# Fitting a nanobody to a fungal CoA transferase

How does a binder grip a surface where acidic and basic side chains, greasy groups and exposed backbone sit side by side? Covering the greasy parts can also strip water from their polar neighbours, which then need new partners. That is the problem at this site on the target, a sequence from mitochondrial succinyl-CoA:3-ketoacid-coenzyme A transferase of leotiomyceta.

Target sequence: MADKTKIRYTYRGYEAWQASEPQLKKLIQDDTGVEFWIETRSIPPMGIPPPVTKDCVEKLKELDGVEVNEIEEDD

Starting nanobody: QVQLVESGGGLVQTGDSLRLSCAASGRTSSISSIGWFRQAPGKERELVAAINFILDRTYYADFAKGRFTISRDNAKNMLYLRMSSLKPEDTAVYYCAAELGESYTSGEKREFYWGQGTQVTVSS

Predicted complex (target, then binder):
């Protein structure tokens, strides 16, 4: 069973958000099996998806203009 | 509900400076981000600059960096865009836009509140 970690993502700007959002969402959907999750209503948004594998984190970090931060989970 | 009204556009010459204003009214305390977009004839609307209150960050499009400054006056519910070193390619309708609320489910359609726009024309 692959280790999963809680993350937070955002984009470096509006253009990166428009360009990278489709692939970002596909990667998270494929990794988690979850179709929708919470994002902030902001320009650009910040997303808080279900926990993802480390492989998914690495793939997300390869997307142009995507910022990913791993979040400490209690318990 | 938020209403946004832009002002300050006009005809200027290459190299001039201009300050745009956006007056916000209504549920302004709920604004999560606010910014300026522009649209030239035959082109898609593009971001100029935005303030993101969730992330506490300010963003500029590449063409705006070093030339444009976004700022706000919270007491007056005003957003400003100071534009300097203007070029003919900056000619466009400039729109103030805002989002309200804190979050949404990622599959939901996002809706912005838009002003009516103010024309900026830069002649050579």
């Amino acid at each position: 069973m692959a280790d999963k970690t809680k993350i937070r993502y955002t984009y470096r700007g509006y253009e990166a958000w428009q360009a990278s959002e489709p692939q970002l969402k596909k990667l998270i959907q494929d990794d988690t099996g979850v179709e929708f999750w919470i994002e902030t209503r902001s320009i650009p948004p910040m997303g808080i998806p279900p926990p993802v594998t480390k492989d998914c984190v690495e793939k997300l970090k390869e997307l142009d203009g995507v910022e990913v931060n791993e979040i400490e989970e209690d318990d | 509900q938020v209403q946004l009204v832009e002002s300050g556009g006009g005809l200027v010459q290459t190299g001039d400076s201009l300050r745009l204003s956006c007056a916000a009214s209504g549920r302004t305390s709920s604004i999560s981000s606010i910014g300026w977009f522009r649209q030239a004839p035959g082109k898609e609307r593009e971001l100029v600059a935005a303030i993101n209150f969730i992330l506490d960050r300010t963003y500029y499009a590449d063409f705006a960096k070093g030339r444009f400054t976004i700022s706000r006056d919270n007491a007056k519910n005003m957003l400003y865009l100071r534009m300097s070193s203007l070029k003919p390619e900056d000619t466009a309708v400039y729109y103030c836009a805002a989002e309200l609320g804190e979050s949404y489910t990622s599959g939901e359609k996002r809706e912005f509140y838009w002003g009516q726009g103010t024309q900026v024309t830069v002649s050579s």

All structures and effects on binding here come from computer modelling, not measurement. Each mutant is built on and compared with the best design so far, called the reference. Replacements are always in the nanobody, and numbering runs sequentially along each chain.

## 1. What does E99L do?

Binder Glu99, in the CDR3 loop, lies against target Arg41 and Ser42 and hydrogen-bonds to the latter's backbone.

Result: The replacement is predicted to stabilize the complex, and this mutant becomes the reference. Leucine gives up the hydrogen bond but also reaches target Ile43, plausibly a better hydrophobic match. Elsewhere, binder Arg110 gains a salt bridge to target Glu21.

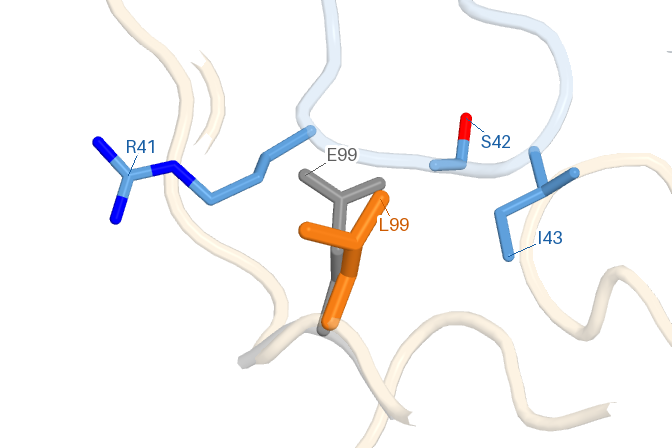
E99L, with the old side chain in gray, the new one in orange and target Arg41, Ser42 and Ile43 in blue. Each close-up shows one of several predicted models, with close polar atoms joined by dashes; the discussion ignores those that don't recur across predictions.

## 2. What follows from E102S?

Glu102, also in CDR3, only grazes target Arg41.

Result: Serine is predicted to destabilize the complex greatly, and no reliable binding pose emerges. So faint an original contact does not explain the drop.

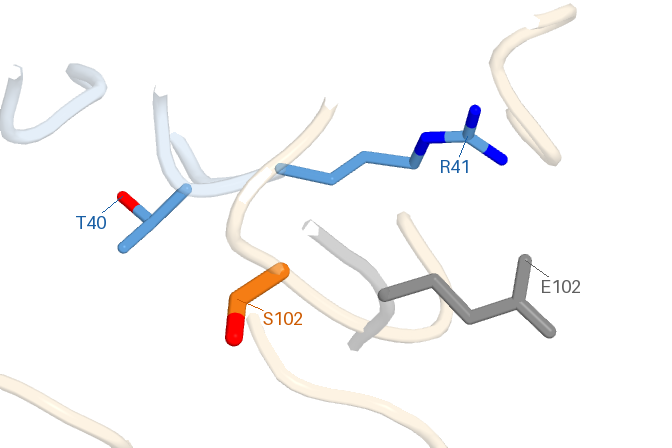
E102S laid onto the reference pose, near target Thr40 and Arg41.

## 3. How does E102S/S103V/S106T/K109P fare?

In CDR3, Glu102 grazes target Arg41, Ser103 brushes target Ile38 and Glu39, and Lys109 has no lasting contact. Binder Ser106 rests on target Trp37 and Glu39 and hydrogen-bonds to Lys25 and the Trp37 backbone.

Result: Together these are predicted to stabilize the complex, and all four enter the reference. Val103 packs against target Ile38, Thr106 keeps serine's bonds while adding packing on target Lys25, and Ser102 pairs backbones with target Arg41. Pro109 stays clear. Valine and threonine favor extended backbones and proline restricts motion, so the loop may be better shaped to follow the target's strand, though no single replacement can take the credit.

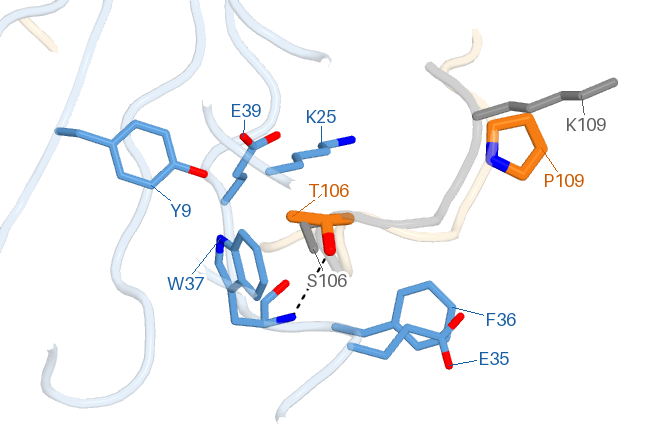
S106T/K109P, with target Lys25, Phe36, Trp37 and Glu39.

## 4. What about L100W/V103D/T106D/F112I?

Binder Leu100 skims target Arg41, Val103 and Phe112 touch target Ile38 and Ile43 respectively, and Thr106 holds target Lys25, Trp37 and Glu39.

Result: This set is predicted to destabilize the complex severely. Asp106 loses threonine's hydrogen bonds, Asp103 hardly reaches target Ile38, and Ile112 loses contact, while Trp100 remains peripheral. The cost of desolvating two aspartates may loosen the loop.

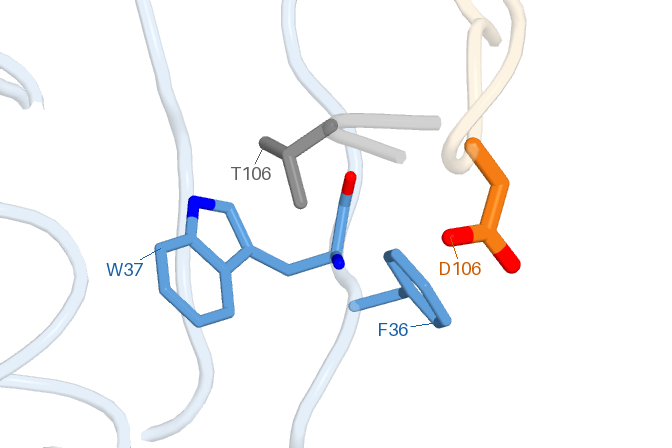
T106D near target Phe36 and Trp37, with the reference binder laid onto the new pose.

## 5. What happens with S33T/L99E/S102E/T106S?

Ser33, in CDR1, sits against target Ser42 and Ile43 and bonds to the latter's backbone. The other replacements restore starting residues where the binder meets target Arg41 to Ile43 (Leu99), Arg41 (Ser102), and Lys25, Trp37 and Glu39 (Thr106).

Result: A large destabilization is predicted. Thr33 bonds to the target's Arg41 backbone instead, Ser106 packs less extensively, and Glu99 trades contact with target Ser42 and Ile43 for a salt bridge to Arg41. Lost packing may outweigh the new charge pair.

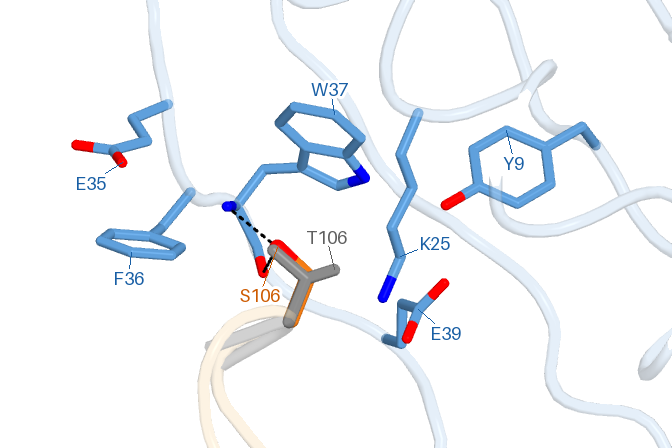
T106S beside target Lys25, Trp37 and Glu39.

## 6. What does N52D change?

Asn52, in CDR2, touches target Ile43 and hydrogen-bonds to the backbone of Ile43 and Pro44.

Result: Aspartate is predicted to destabilize the complex strongly, leaving no dependable pose. The two side chains have similar shapes, but only the amide can donate hydrogen bonds to backbone carbonyls, which probably accounts for the difference.

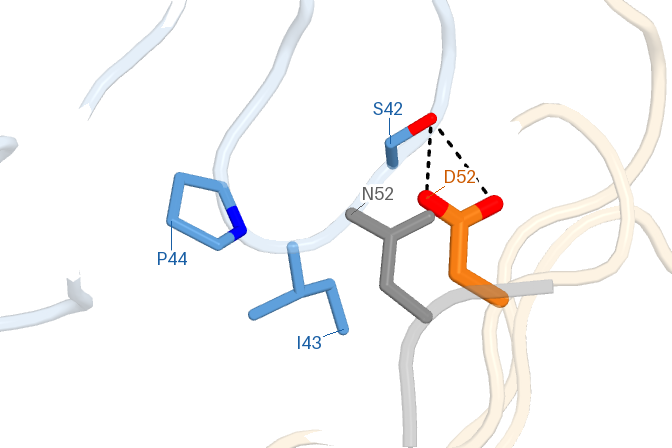
N52D beside target Ser42, Ile43 and Pro44.

## 7. How does S102E/T105L compare?

Binder Ser102 pairs backbones with target Arg41, and binder Thr105 leans on target Phe36.

Result: Predicted stability is essentially unchanged, so the reference stays. Glu102 keeps the backbone bond, which needs no particular side chain, and Leu105 packs against target Trp37 instead.

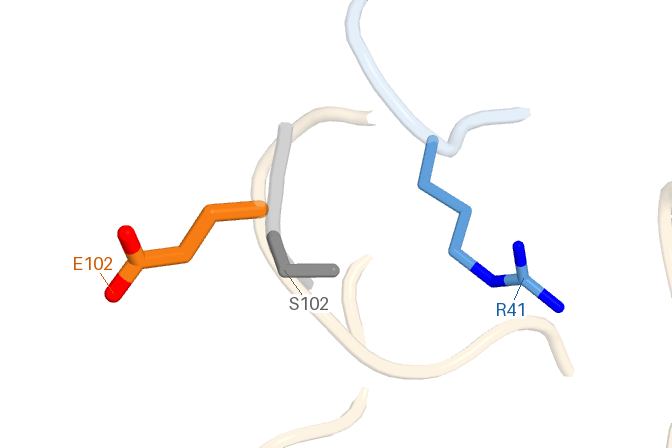
S102E next to target Arg41.

## 8. What comes of S33T/T105S?

Binder Ser33 contacts target Ser42 and Ile43, while Thr105 meets target Phe36.

Result: The pair is predicted to destabilize the complex greatly. Thr33 keeps the bond to target Ile43 but loses Ser42, binder Ala50 comes off Ile43, and Ser105 barely reaches the target. Threonine's extra methyl group may disturb a close fit.

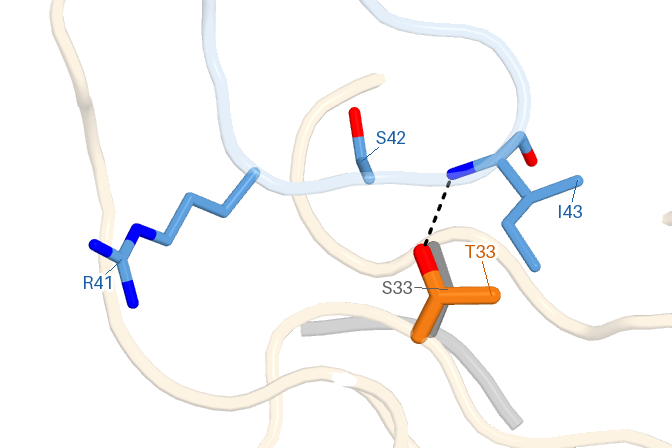
S33T with target Arg41, Ser42 and Ile43.

## 9. And S33T/T106S?

Here binder Ser33, on target Ser42 and Ile43, changes along with Thr106, on target Lys25, Trp37 and Glu39.

Result: The prediction is a much less stable complex with no settled pose. Three poorly performing mutants now share S33T, which casts suspicion on it without isolating it.

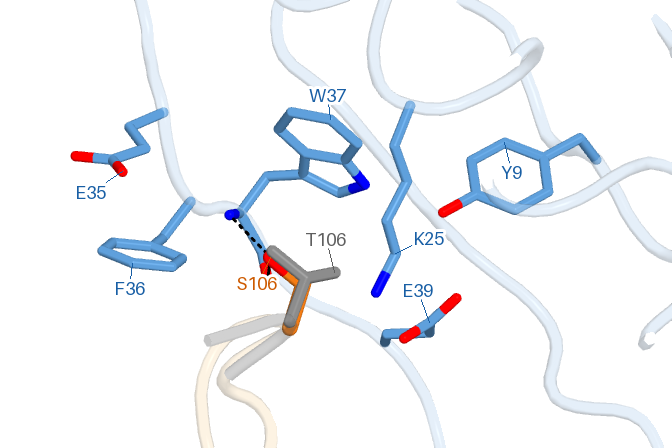
T106S with target Lys25, Phe36, Trp37 and Glu39.

## 10. What does N52Q/Y59N/L100T/G107W do?

In CDR2, Asn52 bonds to target Ile43 and Pro44, and Tyr59 covers target Arg12, Gly13 and Pro44. Binder Leu100 and Gly107 just brush target Arg41 and Phe36, respectively.

Result: These replacements are predicted to destabilize the complex sharply. Without a trustworthy pose the cause is uncertain, although a longer amide at 52 and a missing ring at 59 could both spoil the fit.

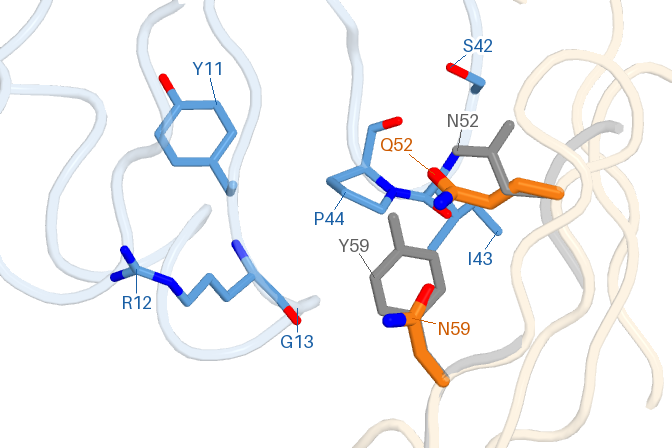
N52Q/Y59N laid onto the reference pose, near target Arg12, Gly13, Ile43 and Pro44.

## 11. What is the effect of I54L?

Ile54, in CDR2, rests against target Thr40 and Ser42.

Result: Leucine is predicted to destabilize the complex. It touches the same residues, but neighbouring binder Leu55 loses target Thr10, suggesting that moving the side chain's branch point nudges the loop.

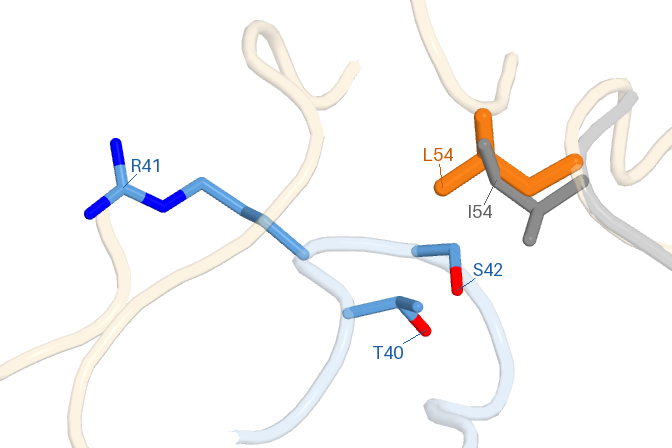
I54L beside target Thr40, Arg41 and Ser42.

## 12. How does Y59L/Y104F fare?

Binder Tyr59 spans target Arg12, Gly13 and Pro44. Binder Tyr104 lies on target Glu39 and Arg41, pairing backbones with Glu39.

Result: The mutant is predicted to form a less stable complex. Phe104 retains tyrosine's contacts and adds target Thr40, whereas Leu59 reaches only target Gly13. The lost ring at 59 is therefore the likelier cause.

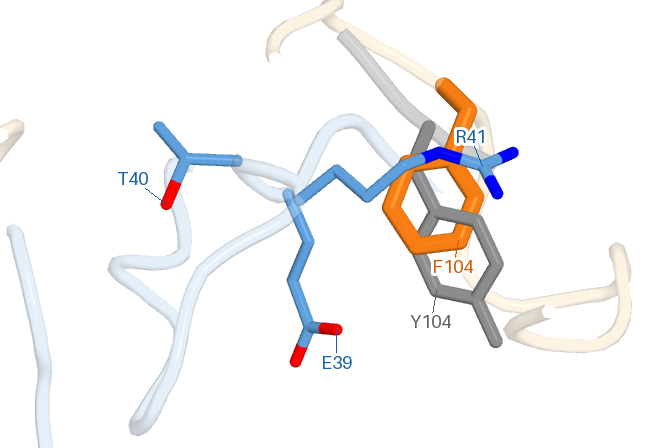
Y104F against target Glu39, Thr40 and Arg41.

## 13. What happens with S33Y?

Binder Ser33 sits on target Ser42 and Ile43, within hydrogen-bonding reach of the backbone.

Result: This replacement alone is predicted to destabilize the complex severely, and no convincing pose is found. There is probably too little room for an aromatic ring.

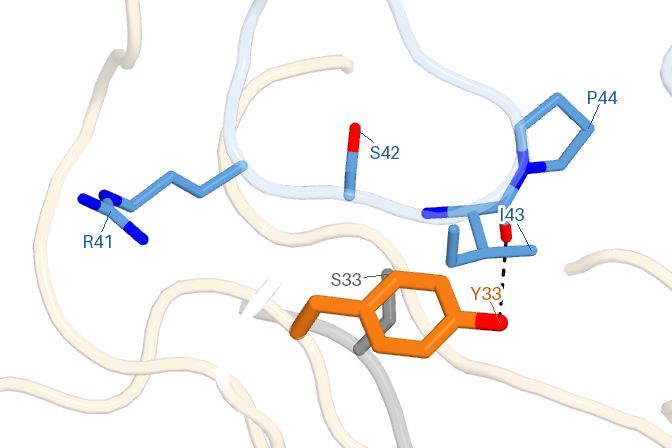
S33Y near target Arg41 through Pro44.

## 14. What about Y104R/R110D?

Binder Tyr104 contacts target Glu39 and Arg41. Binder Arg110 rests on target Trp17 and forms salt bridges with Glu21 and Glu39, close to the target's positively charged Lys25.

Result: The pair is predicted to stabilize the complex and is carried into the reference. Arg104 takes over both salt bridges, along with the proximity to Lys25, and keeps the backbone bond. Asp110 still touches target Trp17, binder Phe112 joins it there, and binder Glu108 gains a salt bridge to target Arg41. The positive charge may be better placed at 104, but the two replacements cannot be judged separately.

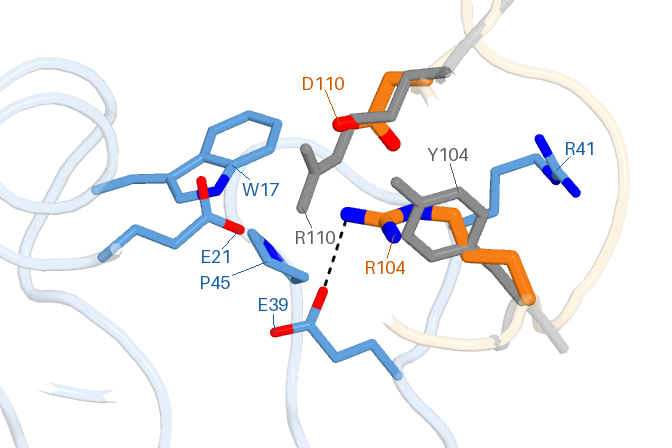
Y104R/R110D among target Trp17, Glu21, Glu39 and Arg41.

## 15. What follows from R57M/L99M/G101N/G107P?

Arg57, in CDR2, forms a salt bridge with target Glu67. In CDR3, Leu99 covers target Arg41 to Ile43, while Gly101 and Gly107 graze target Arg41 and Phe36, respectively.

Result: The combination is predicted to destabilize the complex greatly. Met99 keeps leucine's partners and Pro107 meets target Phe36, but Met57 and Asn101 make no stable contact, and Thr106 loses its bond to target Lys25. The missing salt bridge and hydrogen bond may both contribute.

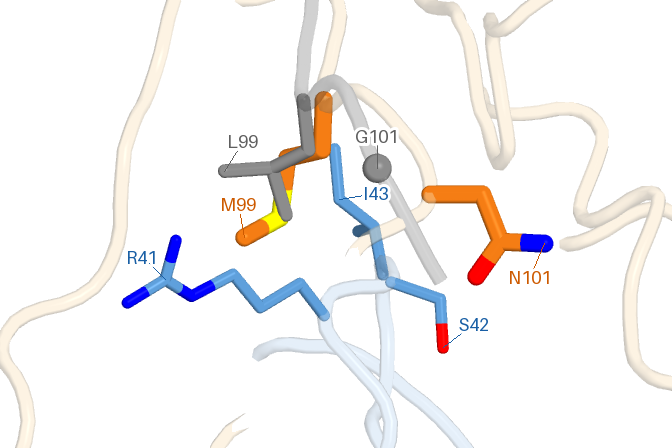
L99M/G101N near target Arg41, Ser42 and Ile43.

## 16. What does S102D change?

Binder Ser102 holds target Arg41 through a backbone hydrogen bond.

Result: Aspartate is predicted to leave stability about the same and is not adopted. The bond persists, consistent with a contact that depends mostly on the main chain in this version of the loop.

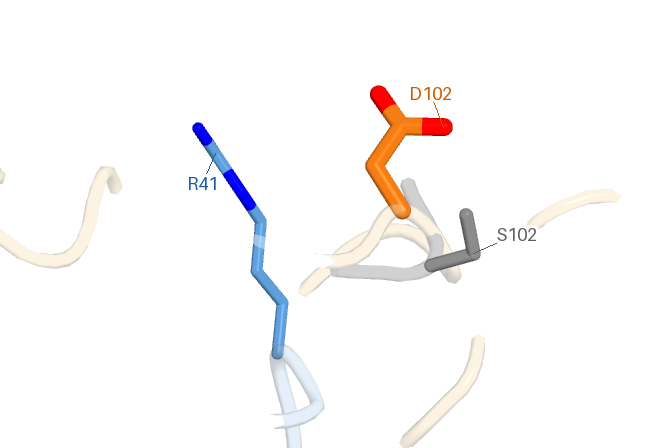
S102D next to target Arg41.

## 17. How does S32Y/I54V/R57L/G101R compare?

Ser32, in CDR1, bonds to the backbone of target Arg41, a residue that binder Gly101 skims. Ile54 touches target Thr40 and Ser42, and Arg57 pairs with target Glu67.

Result: Strong destabilization is predicted, with no reliable pose to inspect. Crowding around Arg41 and removal of the salt bridge are both plausible causes.

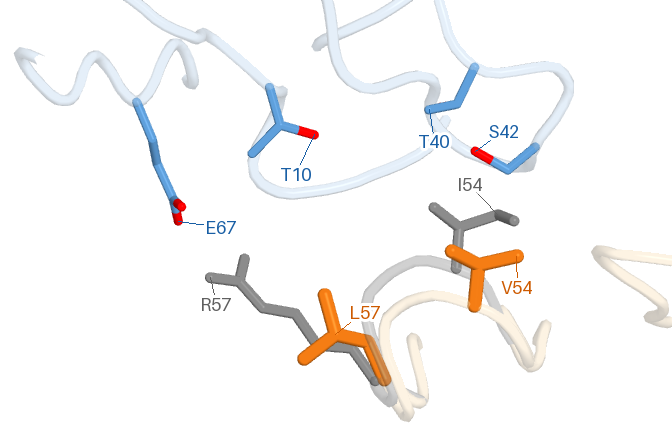
I54V/R57L laid onto the reference pose, with target Thr10, Thr40, Ser42 and Glu67.

## 18. What comes of I54L/R57F/Y59W/G107Y?

The three CDR2 residues contact target Thr40 and Ser42 (Ile54), Glu67 (Arg57), and Arg12, Gly13 and Pro44 (Tyr59). Binder Gly107 lightly touches target Phe36.

Result: This set is predicted to destabilize the complex heavily, and its pose is uncertain. It includes the already unfavorable I54L and removes a charge partner, while the bulkier rings may add strain.

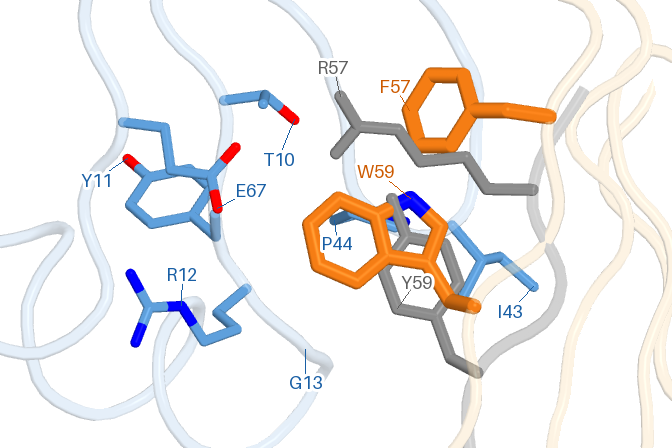
R57F/Y59W near target Arg12, Gly13, Pro44 and Glu67.

## 19. What does G107I do?

Binder Gly107 makes only glancing contact with target Phe36.

Result: The replacement is predicted to be roughly neutral, and the reference stands. Both Ile107 and binder Thr105 now pack against Phe36, so added contact need not bring added predicted stability.

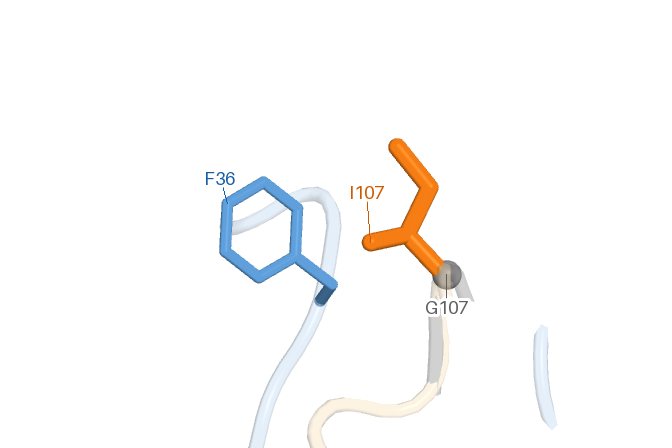
G107I beside target Phe36.

## What this target wants

The best design is mutant 14, which carries E99L/E102S/S103V/Y104R/S106T/K109P/R110D. It is predicted to form a far more stable complex than the starting nanobody, with moderate confidence in the modelled interface.

Final sequence: QVQLVESGGGLVQTGDSLRLSCAASGRTSSISSIGWFRQAPGKERELVAAINFILDRTYYADFAKGRFTISRDNAKNMLYLRMSSLKPEDTAVYYCAALLGSVRTTGEPDEFYWGQGTQVTVSS

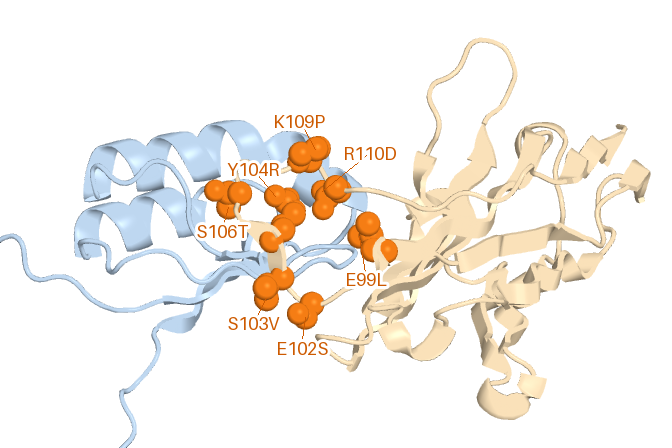
The final complex, with the target in pale blue, the binder in pale orange and side chains that differ from the start as orange spheres.

Around the target's Arg41 to Pro44 loop, the predictions favor small polar side chains that bond to backbone: binder Ser32, Ser33 and Asn52. Hydrophobic packing surrounds them, with leucine preferred over glutamate at 99, isoleucine over leucine at 54, and probably a tyrosine ring at 59.

Along target Trp37 to Arg41, they favor a CDR3 that pairs backbone to backbone, with branched Val103 and Thr106. They also favor complementary charges, with Arg104 facing target Glu21 and Glu39 (accompanied by binder Asp110) and Arg57 facing target Glu67. These preferences rest on combined replacements and are less certain.

The predictions argue against bulk at binder position 33 and aspartate at 52 and, more tentatively, against aspartates at 103 and 106 or an uncharged residue at 57. Extra packing on target Phe36 brings no clear predicted gain.